# Fitting a minibinder to an archaeal exosome subunit

The surface covered by this binder combines several loops with a neighboring stretch of helix, and is rich in polar and charged side chains. It belongs to an exosome subunit from Archaea, and the binder is a helical protein of 71 residues. All structures and binding effects here are computed, and only experiments could confirm them.

Target sequence: MQATFHWLRIETFIYATEKEDLVRETFANLVGTDEFDTEVSEGEHGNRMLILQRMATKQKDMNLVFSNLGKDLLEQLVDDVDNRIDDDCVFYTRLDKQKAVCGEYAVAHHGDVISITGKVASNPAKKEVAVKNFTAFIDSLLSPQTRQ

Starting binder: DLVEELLSQYERAGDSAEKLPYAHLEPEEVPEFRRIMKIPDEKERYKELKKFFKRAAKRIEKEEKAKKKRR

Folding the sequences together gives this model.
Amino acid sequence: MQATFHWLRIETFIYATEKEDLVRETFANLVGTDEFDTEVSEGEHGNRMLILQRMATKQKDMNLVFSNLGKDLLEQLVDDVDNRIDDDCVFYTRLDKQKAVCGEYAVAHHGDVISITGKVASNPAKKEVAVKNFTAFIDSLLSPQTRQ
Amino acid sequence: DLVEELLSQYERAGDSAEKLPYAHLEPEEVPEFRRIMKIPDEKERYKELKKFFKRAAKRIEKEEKAKKKRR
């Protein structure tokens, strides 16, 4: 069975001034596991920076990420889906990281974000098919009888 | 430079500036941050904020030094 996405990547940064444990906990709560990758890098001010990344390839892990966003945000993503899936069938959204640290998921366009990116599985590989498949996926999560 | 990082994160926060304390500051630092945010004059507010972030940066440096010592 083909998963909704060929791959789903969730990514954020931990800056040197941030409480690492808090950001890690925030990220783990979103992605549903504390088993994610950490890469060490350097930020624009010469301070150590961490990159957290989760790559989800199984349907249940994709369900967890999107279910955690909550009904209102899921509806917002579907309402705006034509702007969030490109011609290569790649879905993009960004969440406000500082709001997420406080337990609130909200779309952000720039700044300090948590990025969610995924190649939507579609046959044929066309944006309109990817939009339909993504919408069906989100609709399935919003149905109370399917239980996530 | 940690002061520069804190200033950059403050500027980057935009509408989320009130949430900055959760990730970057200790609970005991929050009252002074909130006092500074209420200063009406933008130049005075930024001057006070820079002084405050110098103290927070010093705290962070001390914490990093203590972690290295335990190793």

Each design adds substitutions to the parent, the best binder so far, and is compared with it. Substitutions are always in the binder.

## The first helix and the edge of the second

What do E5Q and L6H do, where binder E5 hydrogen-bonds to target N47 and lies against target Y15, T17 and H45, and binder L6 also meets T17? Predicted binding is far weaker. The model cannot place the binder reliably, and either substitution could be responsible.

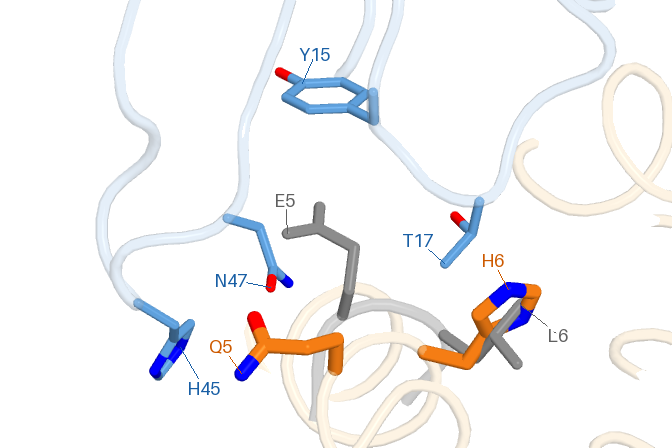
E5Q and L6H beside target Y15, T17, H45 and N47, with old side chains gray, new ones orange and target residues blue. Throughout, dashed lines are the polar contacts of just the one model drawn; only those that persist from model to model count as bonds in the text.

What if the same glutamate takes E5S, while H24Y replaces a histidine that hydrogen-bonds to target T17 and touches target E18? The design comes out far behind in the prediction. It has no dependable bound arrangement, so no new contacts can explain the loss.

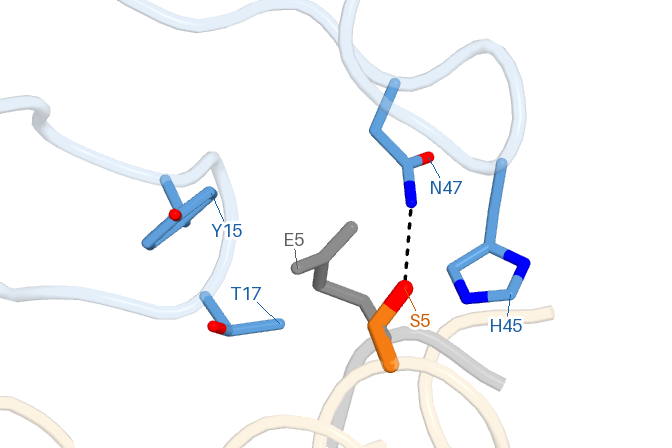
E5S among target Y15, T17, H45 and N47.

How do D1I and K19H fare, given that the backbone of binder D1 bonds to target H45 and N47, and binder K19 rests on target Q98, K99 and C102? Predicted binding is weaker. Binder I1 loses the H45 bond, H19 misses C102, and E5 no longer bonds to N47, although binder L2 gains contact with target T17. Losses at either site may contribute.

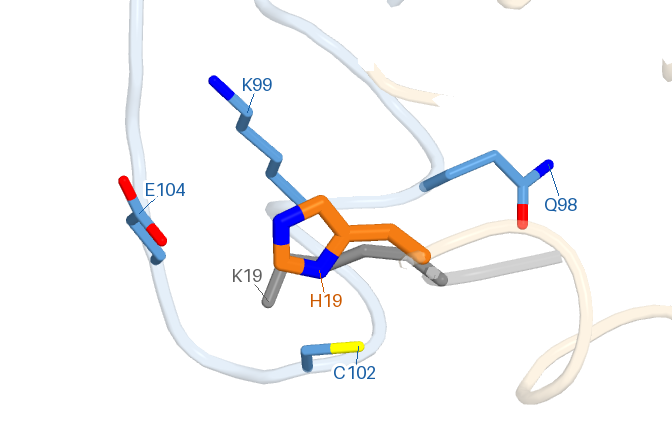
K19H near target Q98, K99 and C102.

## The second helix

What about Y22L with H24N, replacing a tyrosine that touches target C102 and bonds through its backbone to target K19, plus the histidine on target T17 and E18? The pair is predicted to be deleterious. Binder N24 keeps the histidine's contacts, but binder L22 makes no lasting contact, and the bond from binder E5 to target N47 disappears. This suggests a cost at position 22, without isolating it.

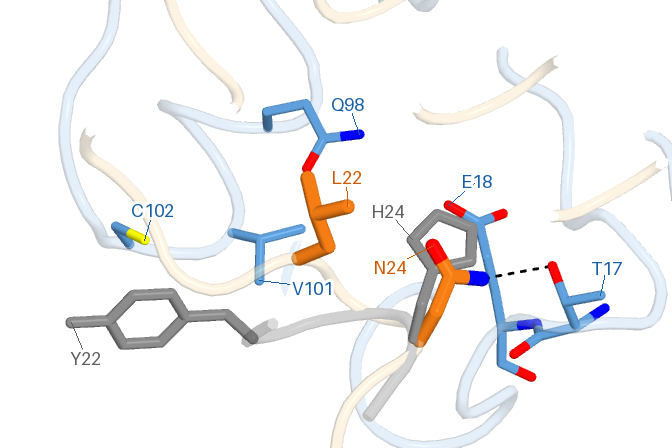
Y22L and H24N with target T17, E18 and C102.

What follows from K19Y and P21A, where the lysine lies along target Q98, K99 and C102 and the proline only grazes target K19? The design comes out ahead in the prediction and becomes the parent. Binder Y19 keeps the lysine's contacts and adds a hydrogen bond to target E104, while A21 has no steady partner. Binder L20 and H24 now engage target Q98, and A23 shifts from target E18 to V101. A ring tipped with a hydroxyl plausibly suits this patch, though removing proline may also let the helix settle.

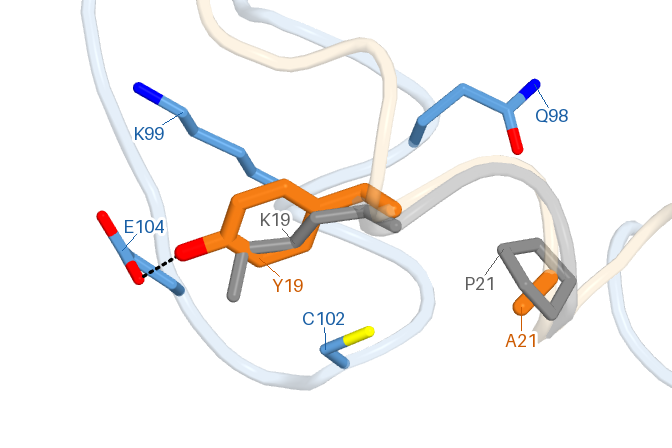
K19Y and P21A with target Q98, K99, C102 and E104.

## Along the target's loops

How does the interface take L6K and Q9R, at binder residues resting on target T17 and Y15, respectively? The design is far less likely to bind, by the model. No reliable complex emerges, perhaps because long, positive side chains fit poorly against this loop.

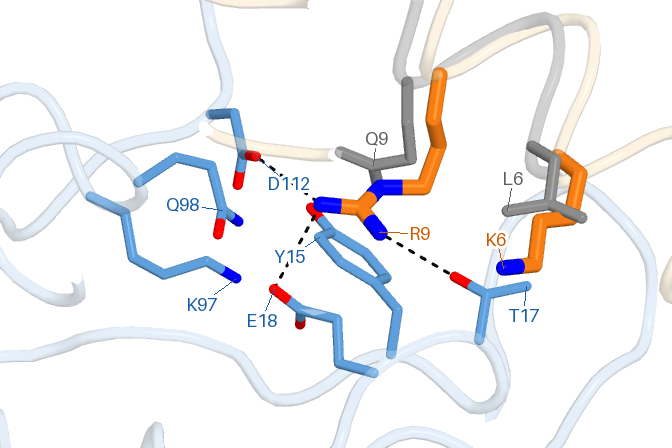
L6K and Q9R near target Y15 and T17.

What does R12Q alone do to a position that hydrogen-bonds to target Y15, forms a salt bridge with target E44 and touches target G111 and D112? It is predicted to be beneficial and is carried forward. Binder Q12 retains only the G111 contact, and binder H24 loses its bond to target Q98. The contacts do not explain the gain.

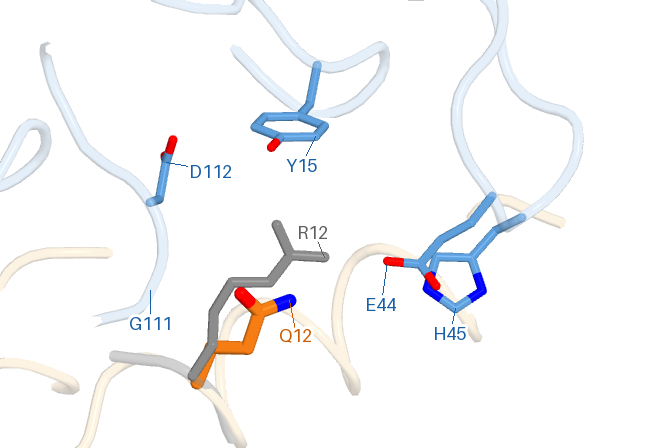
R12Q with target Y15, E44, G111 and D112.

And E4G with S8N, where both original residues lean on target H45 and the serine also hydrogen-bonds to it? Predicted binding is weaker. Both replacements merely brush H45, and binder L2 loses contact with target N47. A looser hold on H45 is a likely cause, and glycine may also destabilize the helix.

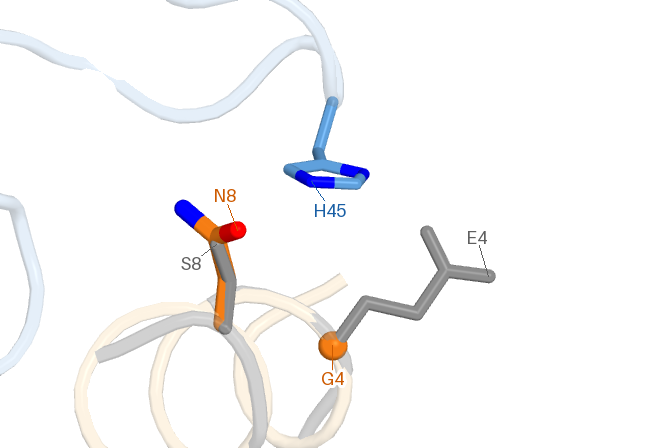
E4G and S8N around target H45.

What happens when Y19R replaces the tyrosine bonded to target E104, and H24Y the histidine bonded to target T17? This design falls far behind in the prediction. The model finds no convincing placement, and the two effects cannot be separated here.

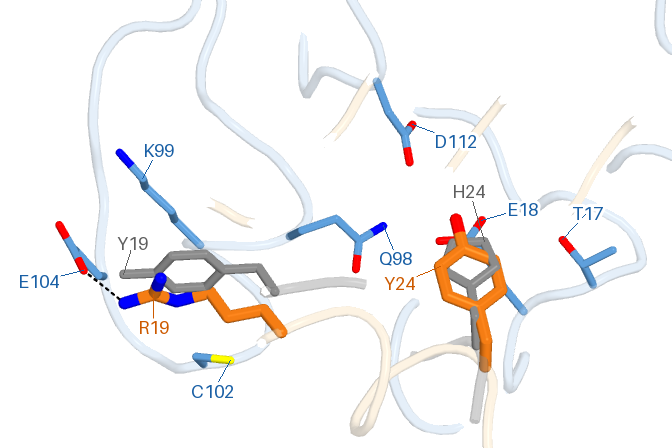
Y19R and H24Y with target T17, E18, Q98, C102 and E104.

How do L6I and Q9F compare with the leucine on target T17 and the glutamine on target Y15? They are predicted to be strongly deleterious, leaving the binder's position uncertain. Isoleucine branches close to the backbone and phenylalanine is bulky and rigid, so either might spoil the fit.

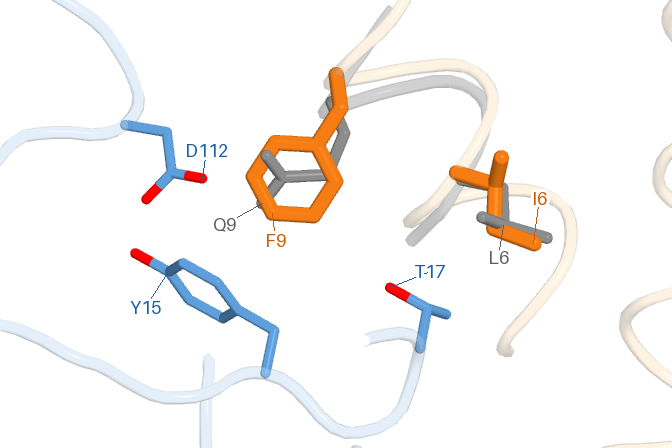
L6I and Q9F near target Y15, T17 and D112.

## In and around the second helix

What comes of Y22R and E42K, replacing the tyrosine on target C102 and a glutamate with no regular target contact? Predicted binding is stronger, and both substitutions join the parent. Binder R22 keeps the backbone bond to target K19 and lies across target L22, V101 and C102, while binder H24 adds a bond to the backbone of target T17. Arginine's long hydrocarbon stem may supply the useful packing. Binder K42 stays unengaged, but an effect of its charge cannot be excluded.

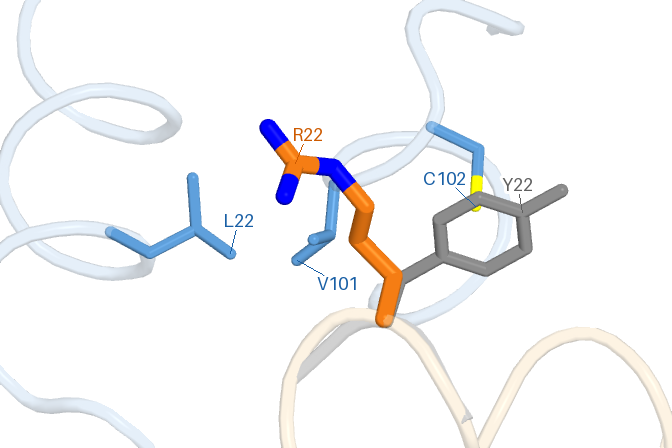
Y22R beside target L22, V101 and C102.

What if Y19R is paired with H24F, changing the tyrosine on target Q98, K99, C102 and E104 and the histidine on target T17 and E18? By the model, binding is much less likely, with no trustworthy complex. Phenylalanine cannot make the histidine's side-chain hydrogen bonds, though the arginine could account for the loss.

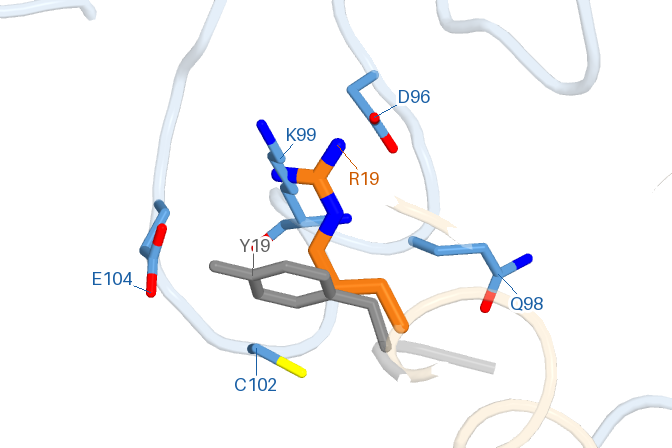
Y19R laid onto the parent's pose, near target Q98, K99, C102 and E104.

What does Y19R do by itself, in place of that tyrosine bonded to target E104? Predicted binding is far weaker, and the binder has no settled position. This substitution is thus sufficient for a large loss, so its pairings say little about position 24. Lysine is tolerated here in the starting binder, suggesting that shape matters and positive charge is not the whole explanation.

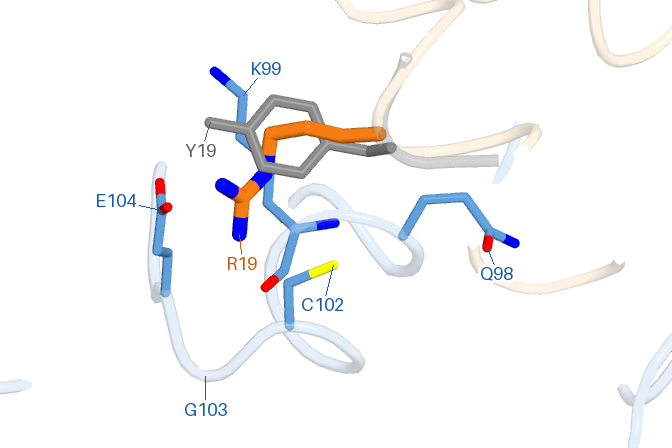
Y19R superimposed on the parent's pose, with target Q98, K99, C102 and E104.

How does A23D fare, where the alanine touches target E18 and shares a backbone hydrogen bond with target K19? It comes out far behind in the prediction. Binder D23 keeps those contacts, touches target V101 and bonds to target Q98, while binder L2 leaves target T17. The new carboxylate sits close to that of target E18, and repulsion probably outweighs the additions.

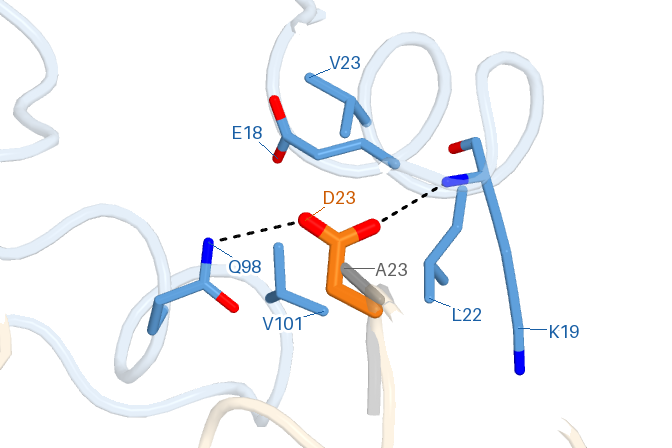
A23D among target E18, K19, Q98 and V101.

What about S16D and E64R, changing a loop serine bonded to target D96 and a fourth-helix glutamate without a stable target partner? The pair is predicted to be about neutral, and the parent stays. Binder D16 forms a salt bridge with target K99 but sits near the negative D96, so attraction and repulsion may cancel. Binder R64 only skims target A16.

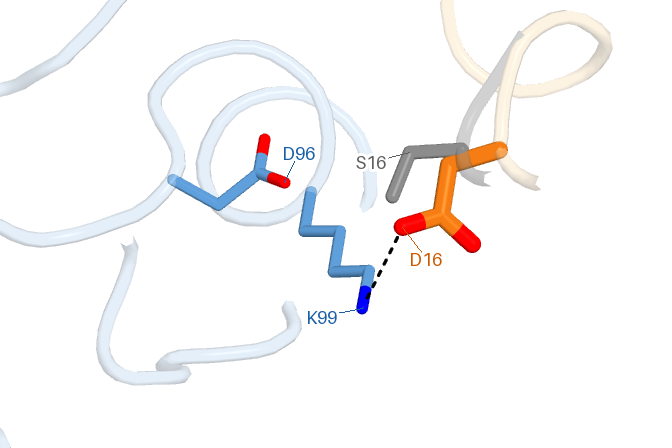
S16D with target D96 and K99.

## Both helices around target T17

What is the effect of E5H, at the glutamate that lies against target Y15, T17 and H45 and bonds to target N47? It is predicted to be strongly deleterious. Binder H5 keeps only Y15 and T17, and binder D1 and E4 lose their hold around target H45, although Q9 and Y19 find new partners elsewhere. The glutamate appears to secure the start of the first helix.

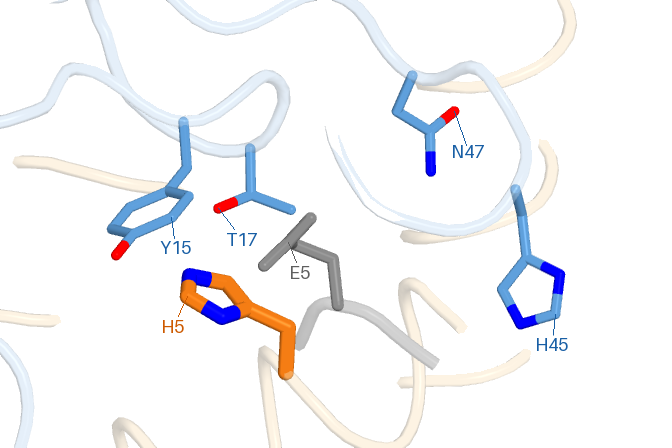
E5H with target Y15, T17, H45 and N47.

Where do L2S and H24N lead, replacing a leucine on target T17 and N47 and the histidine bonded to T17? Predicted binding is much weaker, with no well-defined complex. Asparagine preserves the contacts of position 24 in an earlier design, which may implicate the lost leucine, but neither substitution is tested alone.

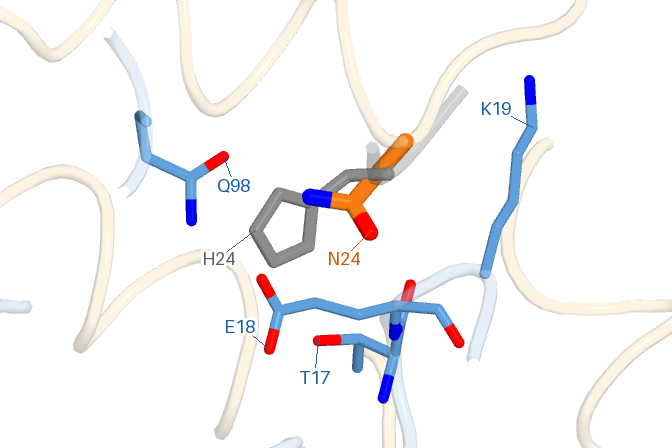
H24N laid onto the parent's pose, near target T17, E18 and K19.

How about E5L with Y19W, replacing the residues that hydrogen-bond to target N47 and E104? The prediction puts this design far behind. Binder L5 still meets target Y15, T17 and H45, and W19 meets target Q98 and C102, but both hydrogen bonds are gone, as is the packing against target K99 and E104. Nonpolar contact alone seems insufficient at one or both sites.

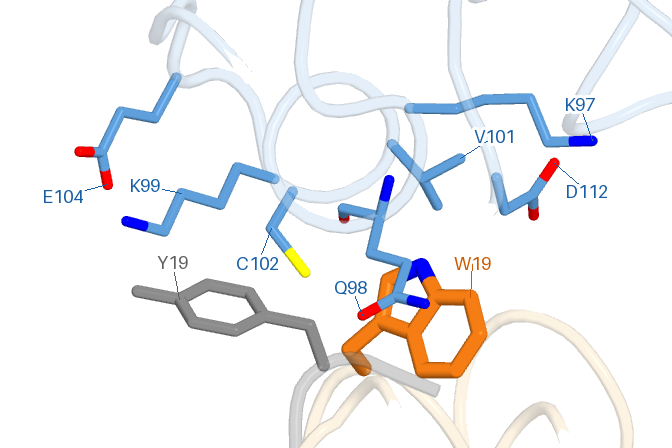
Y19W near target Q98, K99, C102 and E104.

What does H24Y do alone, where the histidine touches target E18 and bonds to both the side chain and backbone of target T17? The model makes binding far less likely. Binder Y24 leaves T17, lying against target E18, K19, V23 and Q98 and bonding to Q98. Other contacts appear, including a salt bridge from binder E26 to target K19, but the first helix loses packing on target Y15, T17 and H45. The larger ring probably shifts the binder out of its seat.

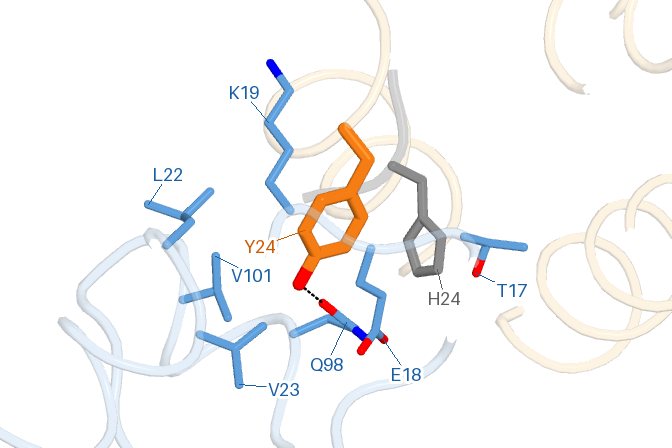
H24Y among target T17, E18, K19, V23 and Q98.

## The whole interface

The best design carries R12Q, K19Y, P21A, Y22R and E42K. It comes out far ahead of the starting binder in the prediction, with a confidently modelled interface.

Final binder: DLVEELLSQYEQAGDSAEYLARAHLEPEEVPEFRRIMKIPDKKERYKELKKFFKRAAKRIEKEEKAKKKRR

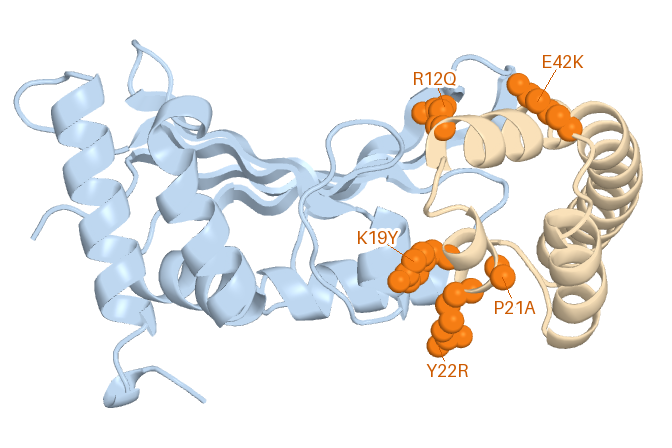
The final complex, with the target pale blue, the binder pale orange and side chains that differ from the start as orange spheres.

The predictions favor a first helix held against target Y15, T17, H45 and N47, with glutamate at binder position 5 providing both packing and a hydrogen bond. They also favor keeping binder L2, E4, L6, S8 and Q9, though that evidence comes from paired substitutions. At position 12, they prefer glutamine to arginine.

On the second helix, they favor tyrosine at 19 reaching target E104, a small, uncharged residue at 23, and histidine at 24 bonded to target T17. A long side chain such as arginine at 22 probably helps cover target L22, V101 and C102. They argue against aspartate beside target E18, arginine at binder position 19, and histidine at 5 or tyrosine at 24, where new contacts do not make up for those lost.